User: The target is a RelE/StbE family mRNA interferase toxin from the Parcubacteria group: MLYRSSRFRRQWKRLSVRIRDEATARLEMLVRSEYDPLLNNHALSGKYAEYRSINVTNDFRIAYRRVPDGFYLIAVGTHSELYK

The starting design is a 94-residue minibinder: GYKKVEVYKDVTLAPKGDIFAIIDLEFAFTFDGDEPDVYIDIGVVVYRDGSVEIDIDAENESGKVSKEEIEKFEKESLKVAKEAIKEILELLAQ

How does it sit?

Model: All structures and binding outcomes here are predictions, with no measured affinities behind them. The binder lays an acidic, four-stranded sheet against the target. Its Glu26, Asp41, Asp57, Glu59 and Glu61 pair with Arg7, Arg10 and Arg14 on a target helix. Further along, binder Ile22 and Val45 rest on target Tyr72, and binder Ile19 meets the target loop around Pro68.

User: Binder Tyr47, on strand 3, rests against target Pro68. Would Y47S help or hurt the interaction?

Model: Neither, really, by prediction. Serine only grazes Pro68, so the ring's contact seems dispensable. The start remains the running best.

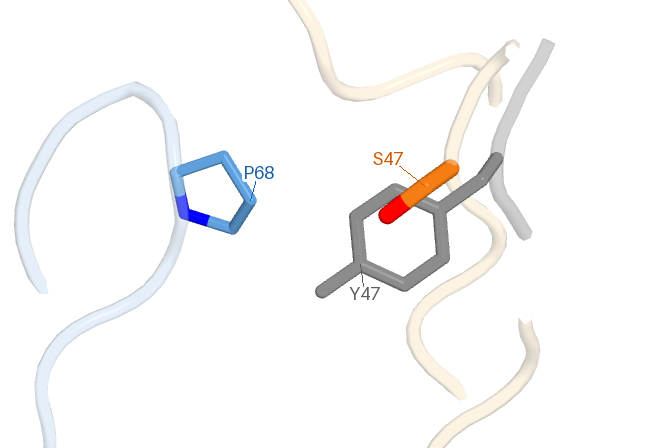
Y47S beside target Pro68, with the old side chain gray, the new one orange and target residues blue. The close-ups each come from a single predicted structure, whose polar contacts are dashed; only those that persist from model to model count as bonds in the text.

User: On strand 4, Asp57 forms a salt bridge with target Arg7 and a hydrogen bond with target Tyr48. How's binding affected by D57F?

Model: Positively, in the model. Phenylalanine lies against target Arg7, Tyr48, Tyr51 and Ile74. Covering this largely aromatic and nonpolar patch probably outweighs the lost polar bonds. D57F is carried forward.

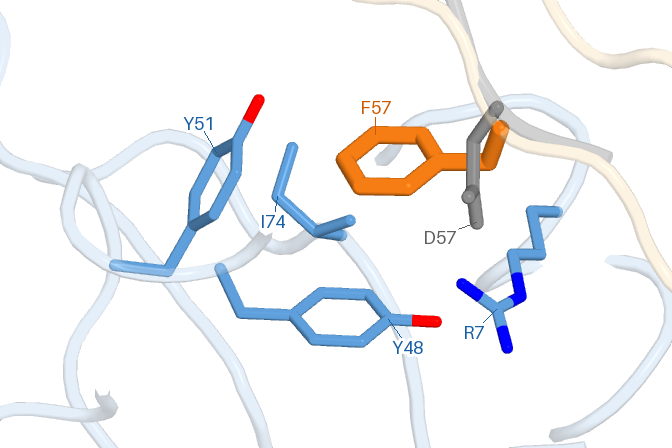
D57F with target Arg7, Tyr48, Tyr51 and Ile74.

User: Gly43, on strand 3, hardly reaches target Tyr72. I'm curious whether G43I leaves the target bound more firmly than the running best does.

Model: Yes, more firmly, as computed. Isoleucine meets target Tyr72 and Ile74, plausibly filling space that glycine leaves empty. The pose also shifts: binder Asp24 gains hydrogen bonds to target Ser6, while binder Asp10 loses its salt bridge to target Arg9. G43I joins the running best.

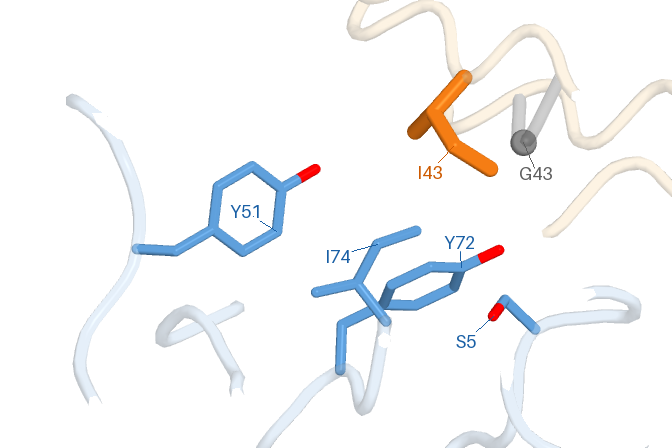
G43I with target Ser5, Tyr51, Tyr72 and Ile74.

User: Tyr8, on strand 1, has no lasting contact with the target. Can Y8D be regarded as beneficial?

Model: No, it is predicted to be inconsequential. Aspartate just brushes target Ser6 and finds no arginine partner, which may be why its charge adds nothing. Tyr8 stays.

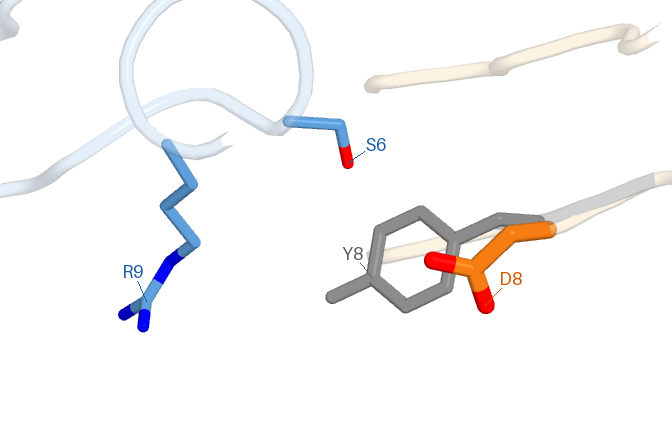
Y8D with target Ser6 and Arg9.

User: Val45, on strand 3, now only skims target Arg65. Would V45Y help or hurt?

Model: Neither, the predictions say. Tyrosine hydrogen-bonds to target Tyr51 and leans on both it and Arg65, while binder Asp24 loses a hydrogen bond to target Ser6. Added contacts need not bring a net gain, and Val45 is retained.

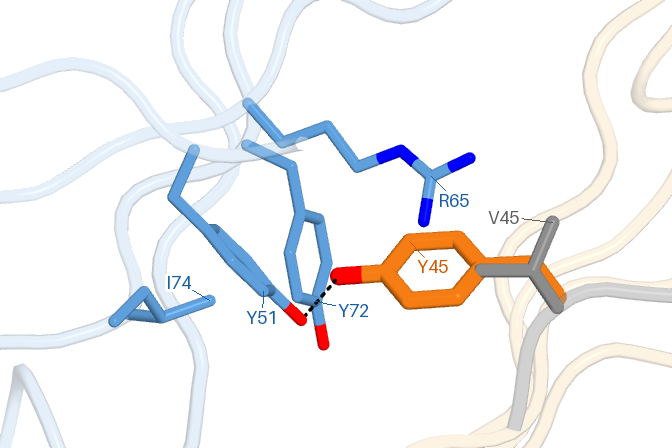
V45Y with target Tyr51, Arg65, Tyr72 and Ile74.

User: Glu26, on strand 2, touches target Ser6 and pairs with target Arg10. How's binding affected by E26R?

Model: Negatively, and by a large predicted margin. The variant cannot be placed reliably on the target, so its contacts are unknown. The reversal likely turns attraction into repulsion beside the arginine-rich helix. Glu26 stays.

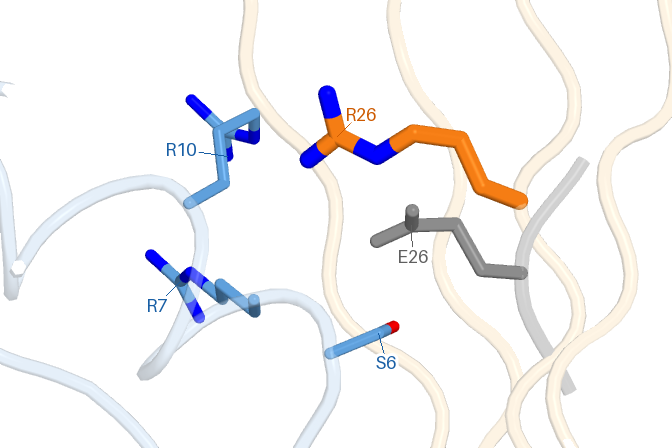
E26R with target Ser6, Arg7 and Arg10.

User: Asp10, on strand 1, no longer has a steady target partner. Does D10N leave the target bound more firmly?

Model: No, just as firmly in the model. Asparagine finds no partner either, suggesting that this charge matters little in the present pose. The mutation is set aside.

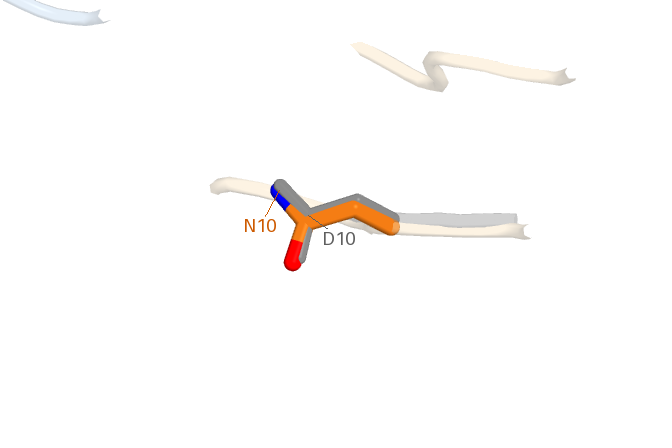
D10N, with no target residue near enough to draw.

User: Asp41, on strand 3, lies against target Arg7 and bridges to target Arg10. Is D41W beneficial for engaging the target?

Model: No, its computed effect is negligible. Tryptophan spreads over target Ser6, Arg7 and Arg10, but Arg10 loses its salt bridges to binder positions 41 and 59. The extra packing may simply offset that loss. Asp41 remains.

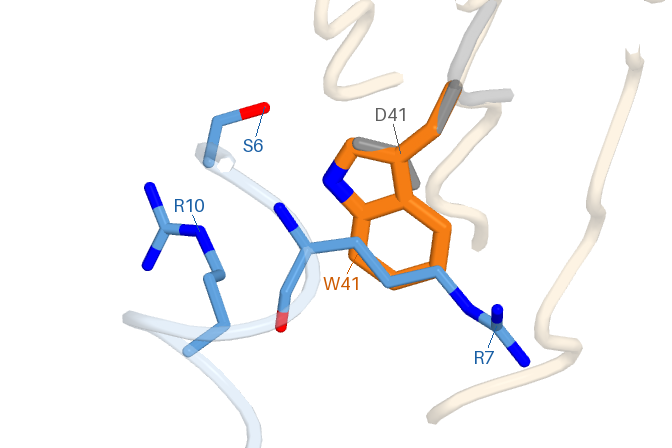
D41W with target Ser6, Arg7 and Arg10.

User: Tyr39, also on strand 3, leans on target Arg10. Would Y39T help or hurt?

Model: Hurt, according to the prediction. Threonine still touches Arg10, while binder Glu59 trades target Arg14 for Arg7. A small side chain probably cannot replace the broad face that a ring offers arginine. Tyr39 is kept.

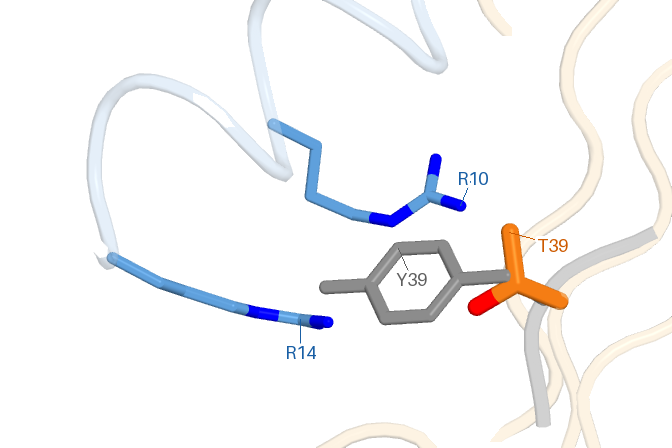
Y39T with target Arg10 and Arg14.

User: How's binding affected by Y39D, at that same contact with target Arg10?

Model: Very negatively, as modelled, and no dependable bound arrangement emerges. Aspartate might seem a natural partner for arginine, but it removes the ring, suits strands poorly and crowds an already acidic face. Any of these could contribute. The variant is dropped.

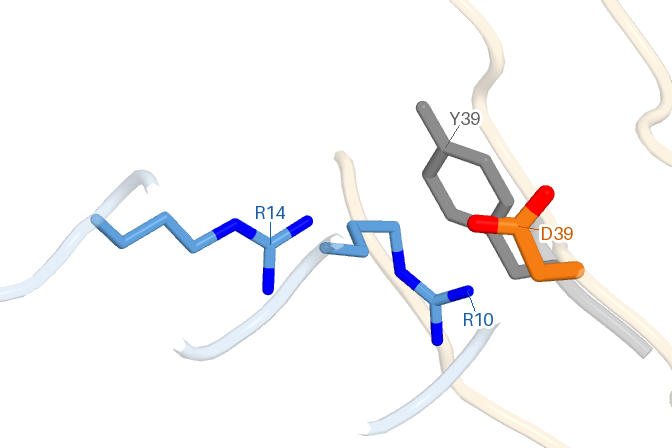
Y39D laid onto the earlier design's pose, with target Arg10 and Arg14.

User: Ile19, in a binder loop, sits against target Pro68. I wonder whether I19Q holds the target more firmly than the running best does.

Model: No, about as firmly, by prediction. Glutamine keeps the Pro68 contact and hydrogen-bonds to the backbone of target Arg66, while binder Ile43 comes away from target Tyr72. The gain and loss may roughly cancel. Ile19 is retained.

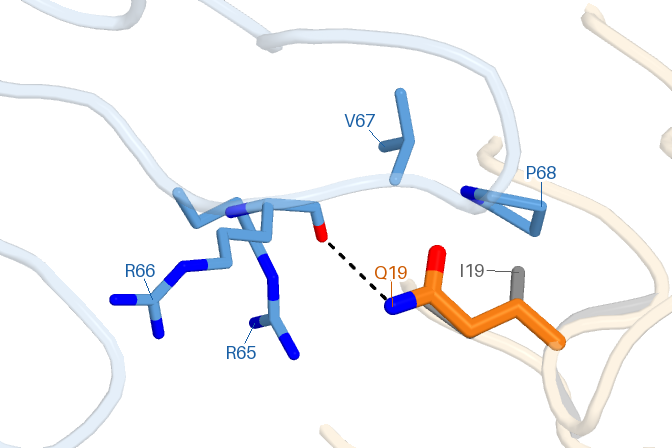
I19Q with target Arg65, Arg66, Val67 and Pro68.

User: Back on strand 3, where Tyr39 lies against target Arg10, can Y39I be regarded as beneficial?

Model: No, it is predicted to be detrimental. Isoleucine keeps contact with Arg10, and binder Glu59 again moves from target Arg14 to Arg7. Since isoleucine is nonpolar and suits strands, the missing ingredient is probably something the tyrosine ring provides, such as a cation–π interaction. Tyr39 stays.

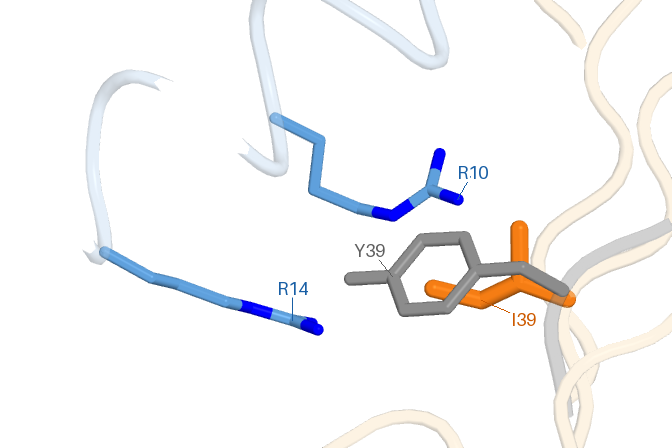
Y39I with target Arg10 and Arg14.

User: Tyr8, on strand 1, still lacks a regular target partner. Would Y8E help or hurt?

Model: Neither, really, as computed. Glutamate reaches further than aspartate, yet it too only grazes target Ser6. An acid here apparently has nothing to pair with, and the running best is unchanged.

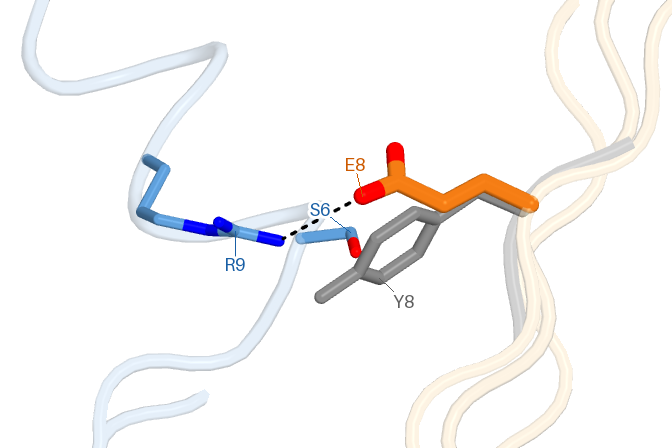
Y8E with target Ser6 and Arg9.

User: Glu59, on strand 4, forms salt bridges with target Arg10 and Arg14. How's binding affected by E59D?

Model: It isn't, really, in the model. The shorter aspartate pairs with target Arg7 and Arg10 instead. With several flexible arginines nearby, either acid seems able to find partners. Glu59 is kept.

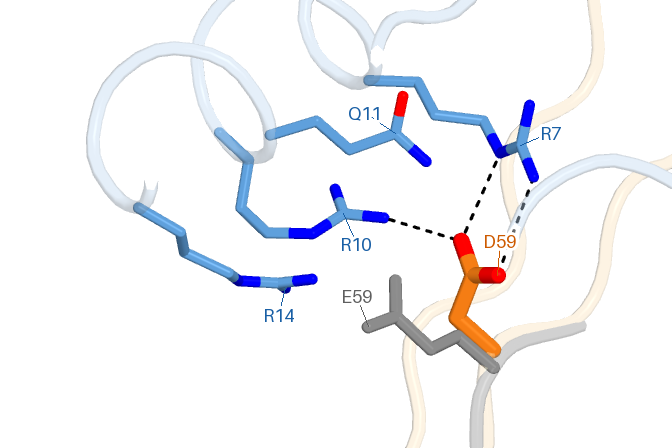
E59D with target Arg7, Arg10, Gln11 and Arg14.

User: Binder Ala14, on strand 1, makes only glancing contact with target Pro68. I'm curious whether A14F leaves the target bound more firmly.

Model: Yes, more firmly, the predictions say. Phenylalanine settles against target Tyr3, Val67, Pro68 and Asp69, although binder Ile43 loses its contact with target Tyr72. The ring likely covers a surface that alanine is too small to reach. A14F is carried forward.

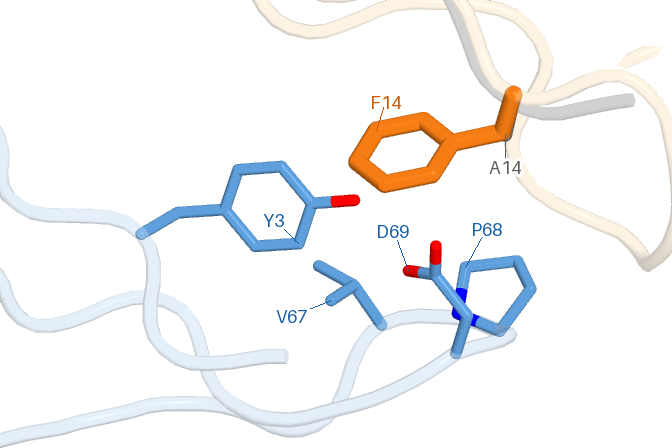
A14F with target Tyr3, Val67, Pro68 and Asp69.

User: Asp55, on strand 4, touches target Tyr51 and hydrogen-bonds to it. Is D55E beneficial for engagement of the target?

Model: No, it is inconsequential as modelled. Glutamate still rests on Tyr51 but gives up the hydrogen bond, which suggests that this bond contributes little. Asp55 remains.

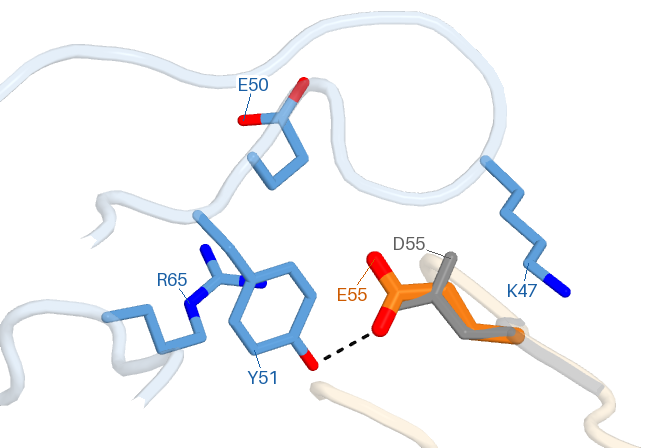
D55E with target Lys47, Glu50, Tyr51 and Arg65.

User: Which design is best overall?

Model: The one carrying A14F/G43I/D57F, which is predicted to bind far better than the start and has a confidently modelled interface. Its sequence is: GYKKVEVYKDVTLFPKGDIFAIIDLEFAFTFDGDEPDVYIDIIVVVYRDGSVEIDIFAENESGKVSKEEIEKFEKESLKVAKEAIKEILELLAQ

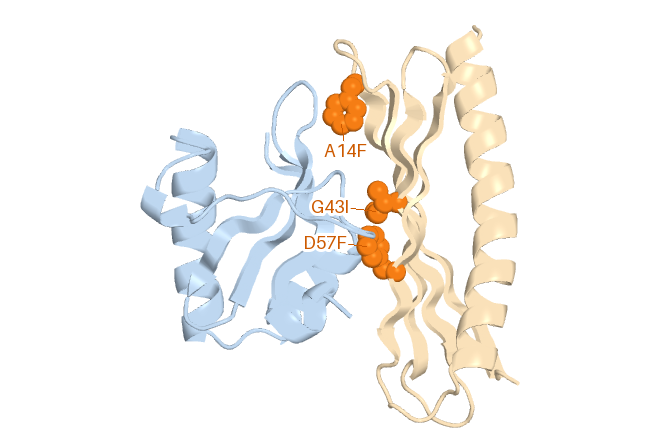
The whole final complex, with the target pale blue, the binder pale orange and the side chains changed by A14F/G43I/D57F as orange spheres.

User: What does this target want from a binder?

Model: The predictions favor an acidic sheet with well-placed nonpolar side chains. Binder Phe14 covers target Tyr3 and the Pro68 loop, and binder Phe57 lies against target Arg7 and Tyr48. Isoleucine is preferred to glycine at binder position 43, though it has no steady target contact in the final model, so its benefit may partly come from supporting the strand or the pose.

Facing the target's arginine-rich helix, they favor keeping the acid at binder position 26 and the tyrosine at 39, both on target Arg10. Binder Asp41, Glu59 and Glu61 add salt bridges to that helix, although position 41 tolerates tryptophan and 59 accepts the shorter acid. The mutations tried at binder positions 8, 10, 19, 45, 47 and 55 make little computed difference.

The changes to avoid, by these predictions, are a positive charge at binder position 26 and a smaller, nonaromatic side chain at 39, above all aspartate.